Side-chain choices for an antibody against a HEAT-repeat protein

The starting antibody Fv covers a helical surface of mixed hydrophobic and polar character, together with a short stretch near the target's C-terminus. The target is a HEAT-repeat sequence from Candidatus Micrarchaeota, possibly one domain of a larger protein. All structures and binding outcomes here are computed, and none has been measured.

Target sequence: MNDVIAVLIKKLSSKSVLERKEAIRGLKQHMGNSHMARLSLDYISEHDPSYTIRNLARQALPTQEKTPIWERTHVFSTEG

Starting antibody: VH: QVQLVQSGAEVKKPGASVKVSCKASGYTFTSYAISWVRQAPGQGLEWMGVIYPSGSTEYAQKLQGRVTMTTDTSTSTAYMELRSLRSDDTAVYYCARLDKYSLDVWGQGTTVTVSS VL: DIQMTQSPSSLSASVGDRVTITCRASEDIWIFVSWYQQKPGKAPKLLIYAAKRLQTGVPSRFSGSGSGTDFTLTISSLQPEDFATYYCQQIVKGGTFGQGTKLEIK

Co-folded model of the target and the binder:
Amino acid sequence: MNDVIAVLIKKLSSKSVLERKEAIRGLKQHMGNSHMARLSLDYISEHDPSYTIRNLARQALPTQEKTPIWERTHVFSTEG
Amino acid sequence: QVQLVQSGAEVKKPGASVKVSCKASGYTFTSYAISWVRQAPGQGLEWMGVIYPSGSTEYAQKLQGRVTMTTDTSTSTAYMELRSLRSDDTAVYYCARLDKYSLDVWGQGTTVTVSS
Amino acid sequence: DIQMTQSPSSLSASVGDRVTITCRASEDIWIFVSWYQQKPGKAPKLLIYAAKRLQTGVPSRFSGSGSGTDFTLTISSLQPEDFATYYCQQIVKGGTFGQGTKLEIK
Repeated sequence: MNDVIAVLIKKLSSKSVLERKEAIRGLKQHMGNSHMARLSLDYISEHDPSYTIRNLARQALPTQEKTPIWERTHVFSTEG
Repeated sequence: QVQLVQSGAEVKKPGASVKVSCKASGYTFTSYAISWVRQAPGQGLEWMGVIYPSGSTEYAQKLQGRVTMTTDTSTSTAYMELRSLRSDDTAVYYCARLDKYSLDVWGQGTTVTVSS
Repeated sequence: DIQMTQSPSSLSASVGDRVTITCRASEDIWIFVSWYQQKPGKAPKLLIYAAKRLQTGVPSRFSGSGSGTDFTLTISSLQPEDFATYYCQQIVKGGTFGQGTKLEIK
């Protein structure tokens, strides 16, 4: 269970704004291969108490026209 | 008013197929996925699969090879077909709208009885 | 895939009681659990999403908590209409449900 994505998602619950920013930037790097990364960024973009964090998460997400917000990134058989 | 209305009850023999429809209204059909969930008599909820607006699907491993989920966007209708029916496929079949994190709107259910 | 284990399988309680139902995921799902209520002959109804978020129209006596693998649904003061079966669900890999908790009147 030393998944880089799991560590980054845990940091999304940090009281530190800096740690949450770092987590968002790290998760952006994994959105192409992780449904959890995309789902967590979408959640933070709507619900984080900080406007700055919400805005940073929104900027990390693809535009609605390119990718459905909730569609999984599972075109490969690695989703297991 | 967001609503999912399913086709009526079916009685089938083992080996047959069933296709259940789920007509959506009150929302933009192409903005949400549809999940299918079944419930055998006296049992819990069993996730069957999901179809996304793109047409991509994901099926429960147990049903892979026997189930096909499709949509018709011109009629805002989702379909679930289950083939090679067995008696343990007797259940109520639900469609439900997937809203990011949860199944927020459910159809009324379709009873499928498989008996010899 | 991700297993969801609910506890208890059944529970008897009286009107006014505080009730707690738990759900454990076989792997880390962070907060992506939802809770449903089902009454006999009816479709399930969404109560809680994202571990703690109350669905519109659900009474405030329902609450959810947890993160990672361990999740809890709480009813703070049980009402007659709350006697039902409750399910948790994860949607991170597929959409597996817990086996359900039947809440009965004592």

HC and LC mark the antibody's heavy and light chains, and residues with no chain label belong to the target. Numbering runs sequentially along each chain and follows no antibody scheme. At the outset, LC Trp30, LC Phe32 and HC Tyr101 gather around Tyr43, while the second HC loop meets Trp70, Glu71 and Arg72. Each design is built on and compared with the current lead, which is the starting antibody until something scores above it.

The first design is HC p.Lys100Asp / LC p.Trp30Pro / LC p.Phe32Leu. The lysine forms a salt bridge with Asp42 and lies against Trp70. The tryptophan covers Ile9, Leu12, Ser40, Tyr43 and Ile44, and the phenylalanine covers Met36, Leu39, Ser40 and Tyr43. Predicted binding is far weaker, and no reliable pose emerges. Placing an acid beside Asp42 and removing aromatic surface could both contribute.

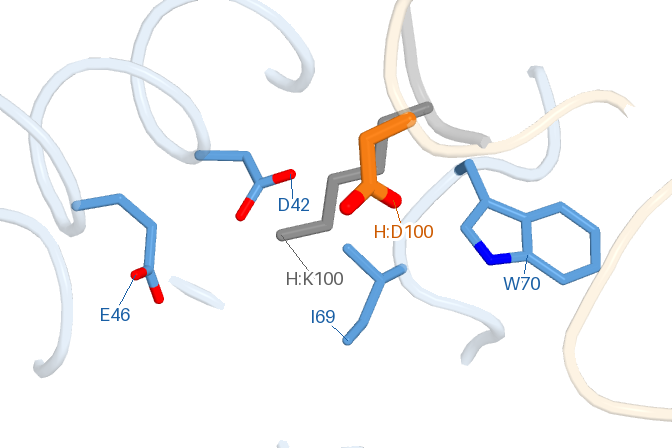
HC p.Lys100Asp is overlaid on the earlier pose near Asp42 and Trp70, with the old side chain gray, the new one orange and target residues blue. Here and below, any dashes link polar atoms that lie close in one sampled model; some don't hold up in repeat predictions, and the text doesn't count them.

Next comes LC p.Trp30Phe / LC p.Arg53Lys / LC p.Gly94Asn. The tryptophan reaches from Ile9 to Ile44, the arginine hydrogen-bonds to Tyr43 and His47, and the glycine backbone bonds to Arg72. This design scores below the current lead. In a shifted pose, LC Phe30 keeps Ile9, Leu12 and Ser40 but misses Tyr43 and Ile44, LC Lys53 only rests against His47, and LC Asn94 has no stable partner. A smaller ring and lost hydrogen bonds are plausible costs.

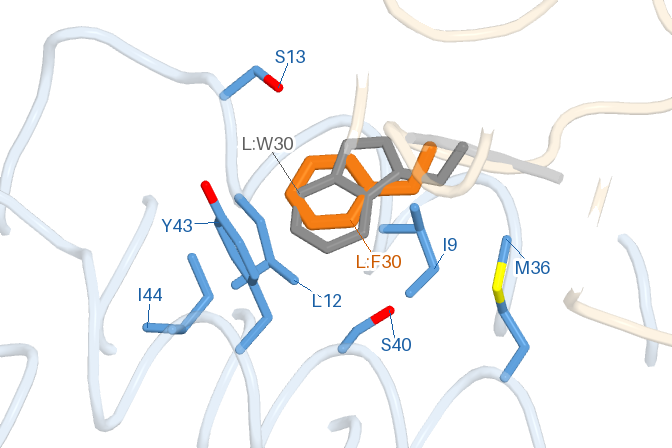
LC p.Trp30Phe is shown with Ile9, Leu12, Ser40, Tyr43 and Ile44.

In HC p.Pro53His / LC p.Phe32Arg, the original proline touches Trp70 and the phenylalanine sits among Met36, Leu39, Ser40 and Tyr43. The calculation strongly disfavors the pair and cannot place the antibody with confidence. Burying a charge in this largely nonpolar patch is probably expensive, although the histidine may matter too.

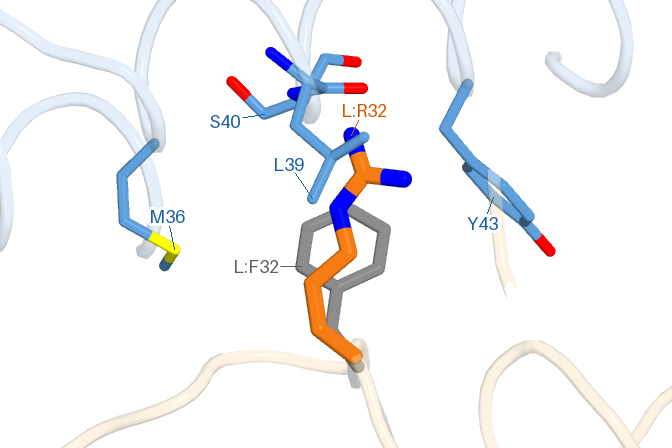
LC p.Phe32Arg is overlaid on the earlier pose beside Met36, Leu39, Ser40 and Tyr43.

Consider HC p.Ser54His / HC p.Tyr101Phe / LC p.Ile31Phe. The serine hydrogen-bonds to Glu71, and the isoleucine touches Tyr43. The tyrosine lies against Leu39 and Tyr43 while bonding to Asp42 and the Tyr43 backbone. Predicted binding is weaker. The pose moves, HC His54 only grazes Glu71, and HC Phe101 contacts Leu39, Asp42 and Tyr43 without hydrogen bonds. LC Phe31 stays on Tyr43 and LC Ile91 gains Leu39, apparently too little to repay the lost polar contacts.

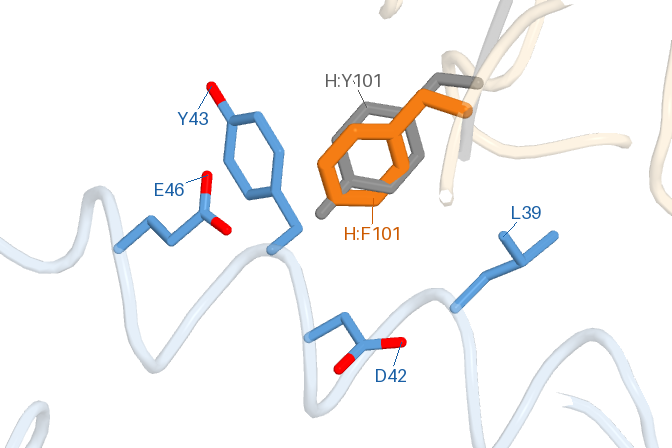
HC p.Tyr101Phe is shown with Leu39, Asp42 and Tyr43.

HC p.Tyr52Phe / HC p.Tyr101Phe / LC p.Ile91Phe again removes the hydroxyl near Asp42. HC Tyr52 lies against Trp70 and Glu71, and both it and the LC Ile91 backbone hydrogen-bond to Arg72. The set is predicted to destabilize the complex. After a shift, HC Phe52 meets Trp70, Glu71 and His74, HC Phe101 retains only Tyr43, and LC Phe91 skims His35 and Leu39. The loss of hydrogen bonding at each site is a likely reason.

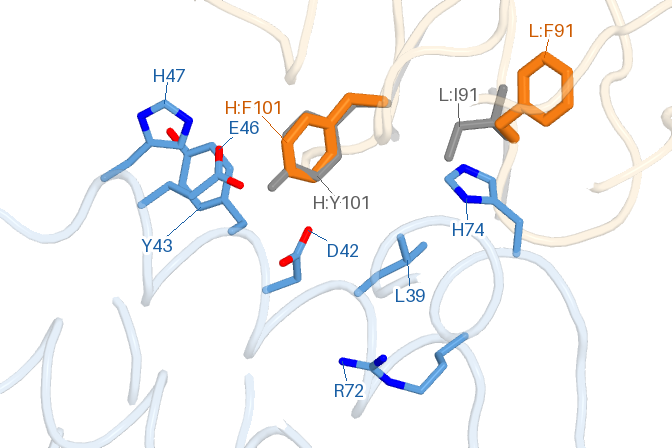
HC p.Tyr101Phe / LC p.Ile91Phe is shown with Leu39, Asp42, Tyr43 and Arg72.

LC p.Ile31Phe / LC p.Arg53Gly changes an isoleucine resting on Tyr43 and an arginine bonded to Tyr43 and His47. It scores below the current lead. The new ring still meets Tyr43 in the altered pose, but the glycine holds no lasting contact. With no side chain, glycine cannot replace the arginine's hydrogen bonds, which may account for the decline.

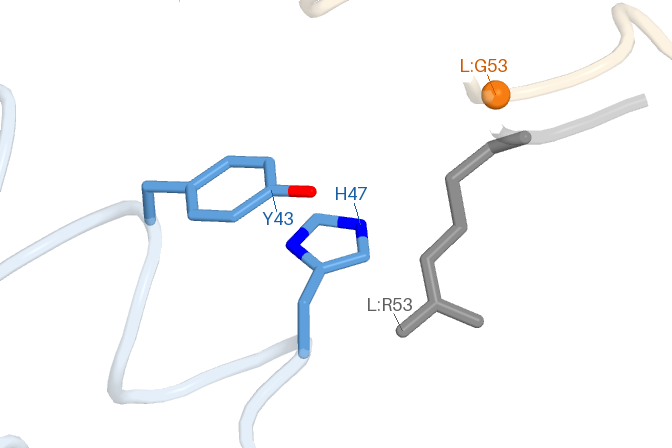
LC p.Arg53Gly appears beside Tyr43 and His47.

With LC p.Trp30Pro / LC p.Ile91Ser, the substitutions fall on the indole covering Ile9 and Leu12 and on a residue whose backbone bonds to Arg72. Predicted binding is much weaker, with no trustworthy pose to inspect. Proline offers far less surface than tryptophan and restricts the backbone, so it may disturb both packing and loop shape.

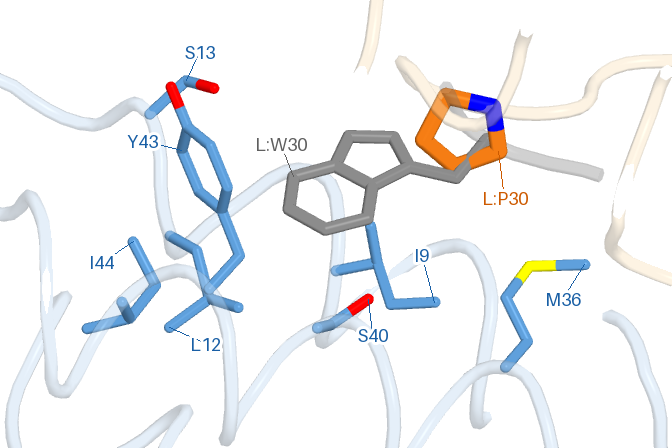
LC p.Trp30Pro is shown with Ile9, Leu12, Ser40 and Tyr43.

Now take HC p.Tyr52Ser / LC p.Ile31Thr / LC p.Phe32Val. The tyrosine engages Trp70 through Arg72, both LC residues touch Tyr43, and the phenylalanine also covers Met36, Leu39 and Ser40. The design scores far below the current lead. Its contacts cannot be assigned reliably, but trimming aromatic rings in separate regions probably leaves the interface poorly filled.

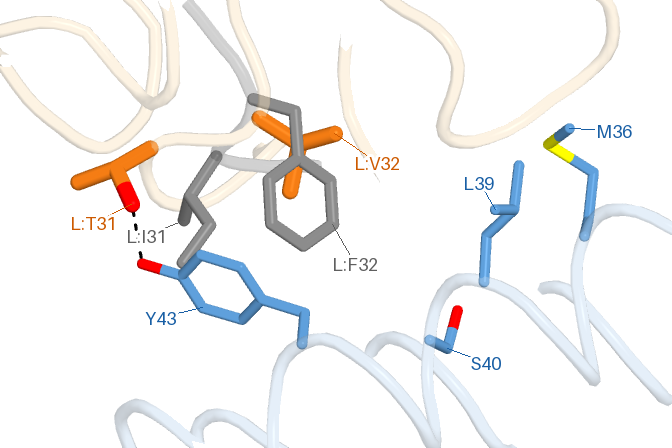
LC p.Ile31Thr / LC p.Phe32Val is shown with Met36, Leu39, Ser40 and Tyr43.

LC p.Asp28Leu / LC p.Gly94Ser replaces an aspartate that brushes Met1 and Met36 and the glycine bonded to Arg72. Predicted binding is essentially unchanged, so neither substitution is kept. As the pose adjusts, LC Leu28 meets Ala6, LC Ser94 grazes Phe76 and Thr78, HC Leu98 reaches Phe76, and the LC Val92 backbone bonds to His35. These gains seem to offset the loss of the glycine's bond and of the bond from LC Arg53 to His47.

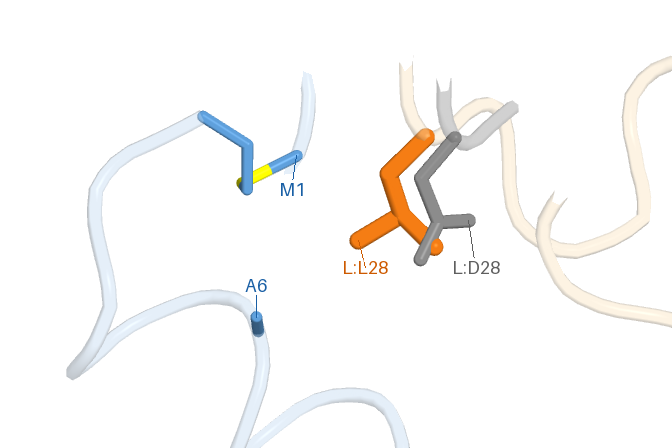
LC p.Asp28Leu appears beside Met1 and Ala6.

LC p.Phe32Ala / LC p.Gly94Ala acts on the ring between Met36 and Tyr43 and on the same glycine by Arg72. It is heavily disfavored by the calculation, and the pose is uncertain. A methyl group presumably cannot fill the ring's space, and the other alanine may limit the conformations of its loop.

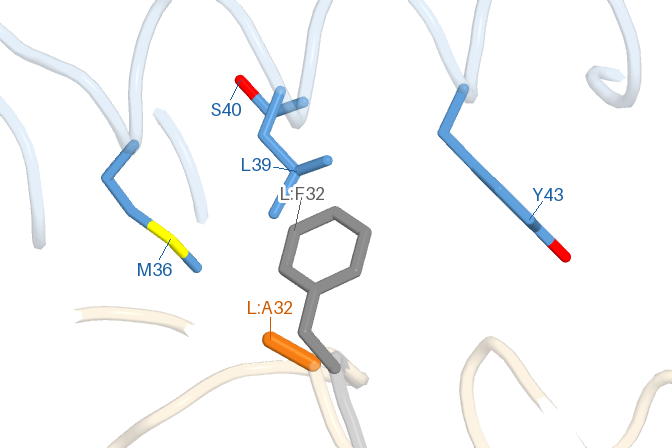
LC p.Phe32Ala is shown with Met36, Leu39, Ser40 and Tyr43.

In HC p.Tyr52Phe / LC p.Ala50Leu / LC p.Gly94Asp, the outgoing tyrosine and glycine bond to Arg72, and the alanine touches Tyr43. Predicted binding weakens. The repositioned antibody has HC Phe52 on Trp70 and His74, LC Leu50 on Tyr43, and LC Asp94 without a steady partner. HC Leu98 gains Phe76 and LC Val92 gains Leu39, but HC Lys100 loses its packing against Asp42 and LC Arg53 its bond to His47. The added nonpolar contact appears not to cover the losses.

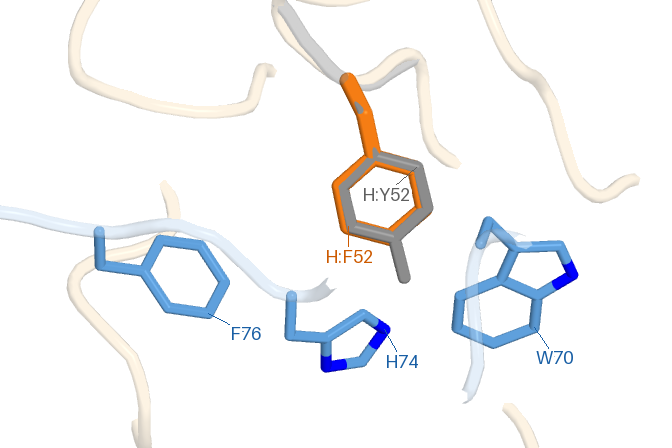
HC p.Tyr52Phe is shown near Trp70, His74 and Phe76, with the earlier antibody overlaid on the new pose.

HC p.Tyr32Arg / LC p.Asp28Val / LC p.Phe32Tyr alters a tyrosine at the fringe of Trp70, the aspartate near Met1 and Met36, and the ring covering Met36, Leu39, Ser40 and Tyr43. The calculation disfavors it. The pose changes, neither HC Arg32 nor LC Val28 holds a contact, LC Tyr32 keeps only Leu39, and LC Arg53 loses its bond to His47. Even an added hydroxyl may fit poorly at LC position 32, though its effect is not isolated.

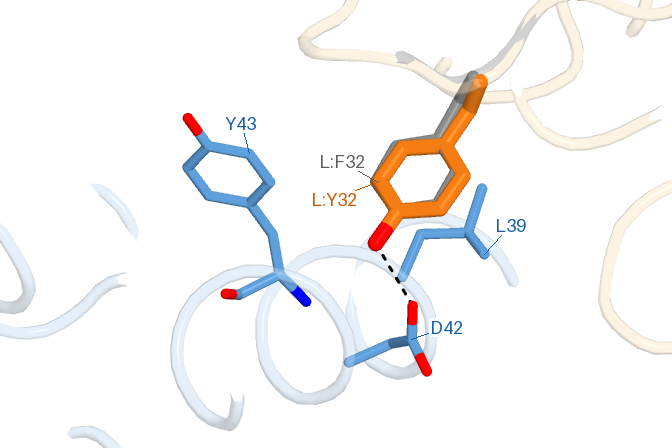
LC p.Phe32Tyr is shown near Leu39, Asp42 and Tyr43, with the earlier antibody overlaid on the new pose.

HC p.Tyr52Phe / HC p.Lys100Ser / LC p.Trp30Ile replaces the tyrosine bonded to Arg72, the lysine paired with Asp42 and the tryptophan over Ile9 and Leu12. It is predicted to destabilize the complex greatly, and no dependable pose results. Serine cannot form a salt bridge, and isoleucine, although hydrophobic, probably covers too little of the indole's patch.

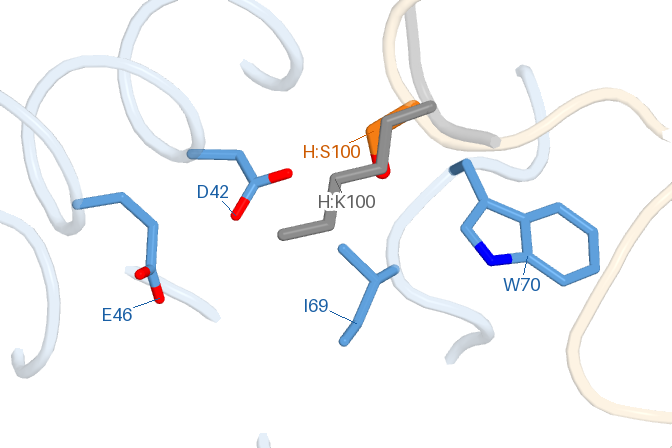
HC p.Lys100Ser is overlaid on the earlier pose beside Asp42, Glu46 and Trp70.

HC p.Tyr52Phe / LC p.Lys52Arg changes that same tyrosine, which spans Trp70 to Arg72, and a lysine in faint contact with Tyr43. The pair scores below the current lead. HC Phe52 keeps Trp70 and Glu71 but lacks the Arg72 bond, and LC Arg52 remains marginal. With the shift in pose, Trp70 leaves HC Lys100 for HC Val50 and HC Leu98. The missing hydroxyl may matter in this arrangement.

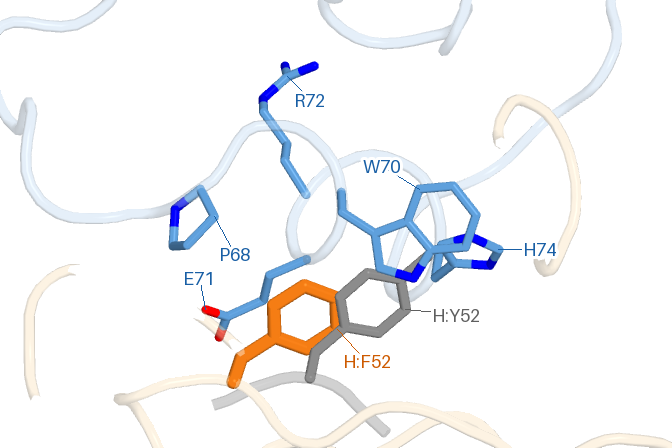
HC p.Tyr52Phe is shown with Trp70, Glu71 and Arg72.

HC p.Tyr52Arg / HC p.Tyr101Phe replaces the tyrosine on Trp70, Glu71 and Arg72 and the tyrosine on Leu39, Asp42 and Tyr43. Predicted binding is stronger, and this design becomes the current lead, carrying both substitutions forward. The antibody shifts so that HC Arg52 only brushes His35 and HC Lys100 leaves Trp70. HC Phe101 lies against Leu39, Asp42 and Tyr43, and LC Ile91 gains Leu39.

The contacts alone do not explain the gain, since hydrogen bonds disappear here too. HC p.Tyr101Phe also occurs in disfavored designs, and the arginine is never tested alone. Together they may allow a better seat on the helices, with less reliance on the Trp70 region.

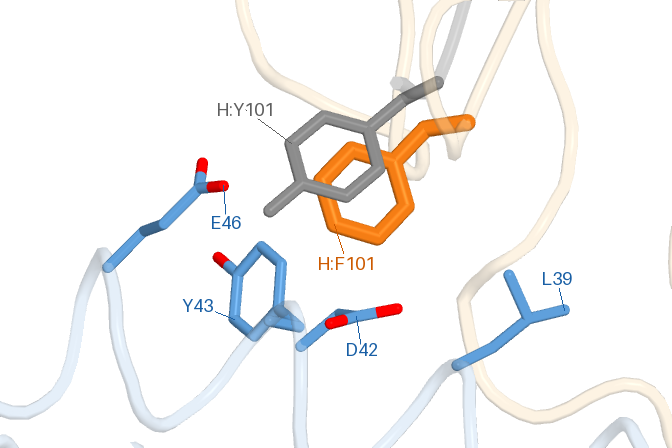
HC p.Tyr101Phe appears with Leu39, Asp42, Tyr43 and Glu46.

On this background comes LC p.Phe32Leu / LC p.Val92His. Both original residues touch Met36, and the ring also covers Leu39, Ser40 and Tyr43. The design scores far below the current lead. LC Leu32 retains only Met36 and Leu39, while LC His92 meets Met1 and Met36 and bonds through its backbone to His35. In the shifted pose, LC Trp30 trades Leu12 for Tyr43, HC Phe101 loses Asp42, and LC Ile91 loses Leu39. Either substitution could be unsettling the central packing.

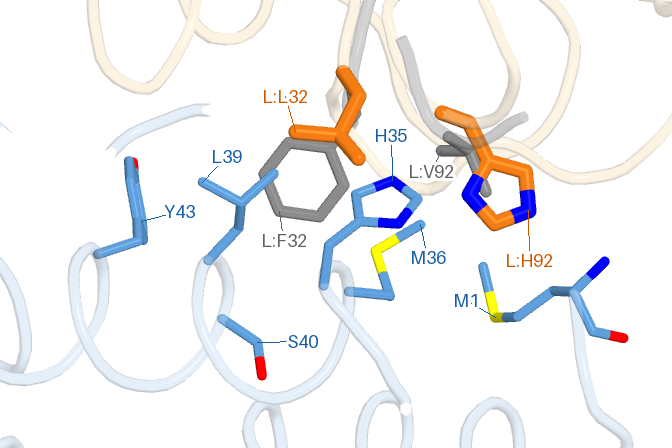
LC p.Phe32Leu / LC p.Val92His is shown with Met1, His35, Met36, Leu39 and Tyr43.

In HC p.Thr30Val / HC p.Asp99Asn / LC p.Lys52Asn, neither original HC residue has a persistent target contact, and the lysine only grazes Tyr43. The calculation favors this design, which becomes the current lead. The pose shifts, yet the new residues make no more contact than the old ones, so the reason is unclear. Removing a negative charge next to HC Lys100 might ease its approach to Asp42 and Glu46.

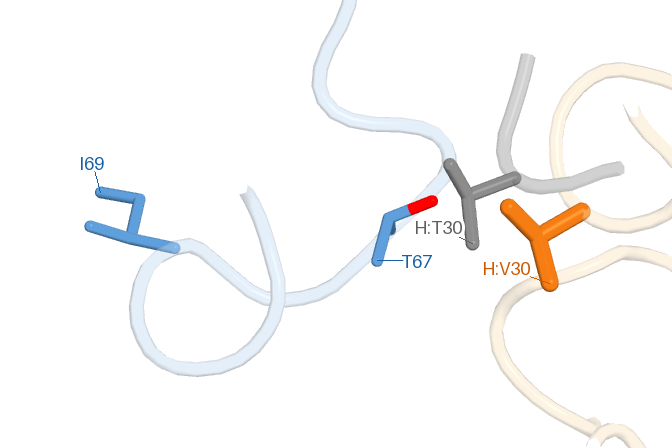
HC p.Thr30Val is shown with Thr67 and Ile69.

That design is the best overall, combining HC p.Thr30Val / HC p.Tyr52Arg / HC p.Asp99Asn / HC p.Tyr101Phe / LC p.Lys52Asn. Its predicted binding is far stronger than that of the starting antibody, with moderate confidence in the modelled interface.

Final antibody: VH: QVQLVQSGAEVKKPGASVKVSCKASGYTFVSYAISWVRQAPGQGLEWMGVIRPSGSTEYAQKLQGRVTMTTDTSTSTAYMELRSLRSDDTAVYYCARLNKFSLDVWGQGTTVTVSS VL: DIQMTQSPSSLSASVGDRVTITCRASEDIWIFVSWYQQKPGKAPKLLIYAANRLQTGVPSRFSGSGSGTDFTLTISSLQPEDFATYYCQQIVKGGTFGQGTKLEIK

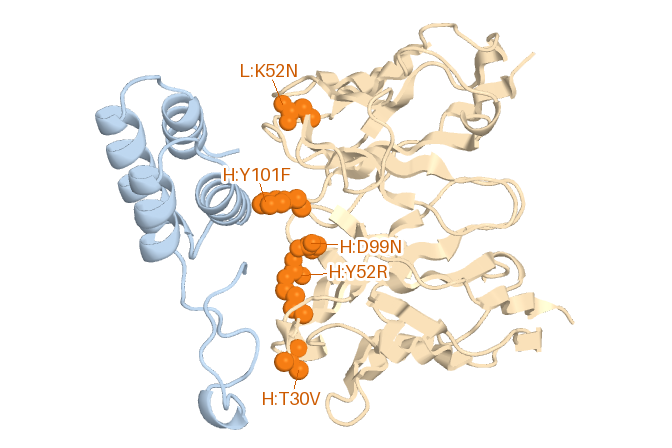
The whole final complex has the target in pale blue, the antibody in pale orange, and side chains that differ from the start as orange spheres.

For this target, the predictions favor broad aromatic coverage of the helices. Tryptophan at LC 30 covers Ile9, Leu12, Met36 and Ser40, and phenylalanine at LC 32 covers Met36, Leu39, Ser40 and Tyr43. Phenylalanine at HC 101 adjoins Leu39, Asp42 and Tyr43, though it is favored only in designs that also have HC Arg52. Smaller nonpolar residues complete the patch, with LC Ile31 and LC Ala50 on Tyr43, LC Ile91 on Leu39 and LC Val92 on Met36. Basic side chains suit the polar edge, where HC Lys100 touches Asp42 and now forms its salt bridge with Glu46, and LC Arg53 bonds to Tyr43 while lying against His47. Steady contact with Trp70 through Arg72 appears dispensable in the final pose.

The predictions disfavor designs that shrink LC Trp30, make LC Phe32 smaller or more polar, or replace HC Lys100 or LC Arg53. Because every design changes several residues at once, these preferences are inferences from recurring patterns.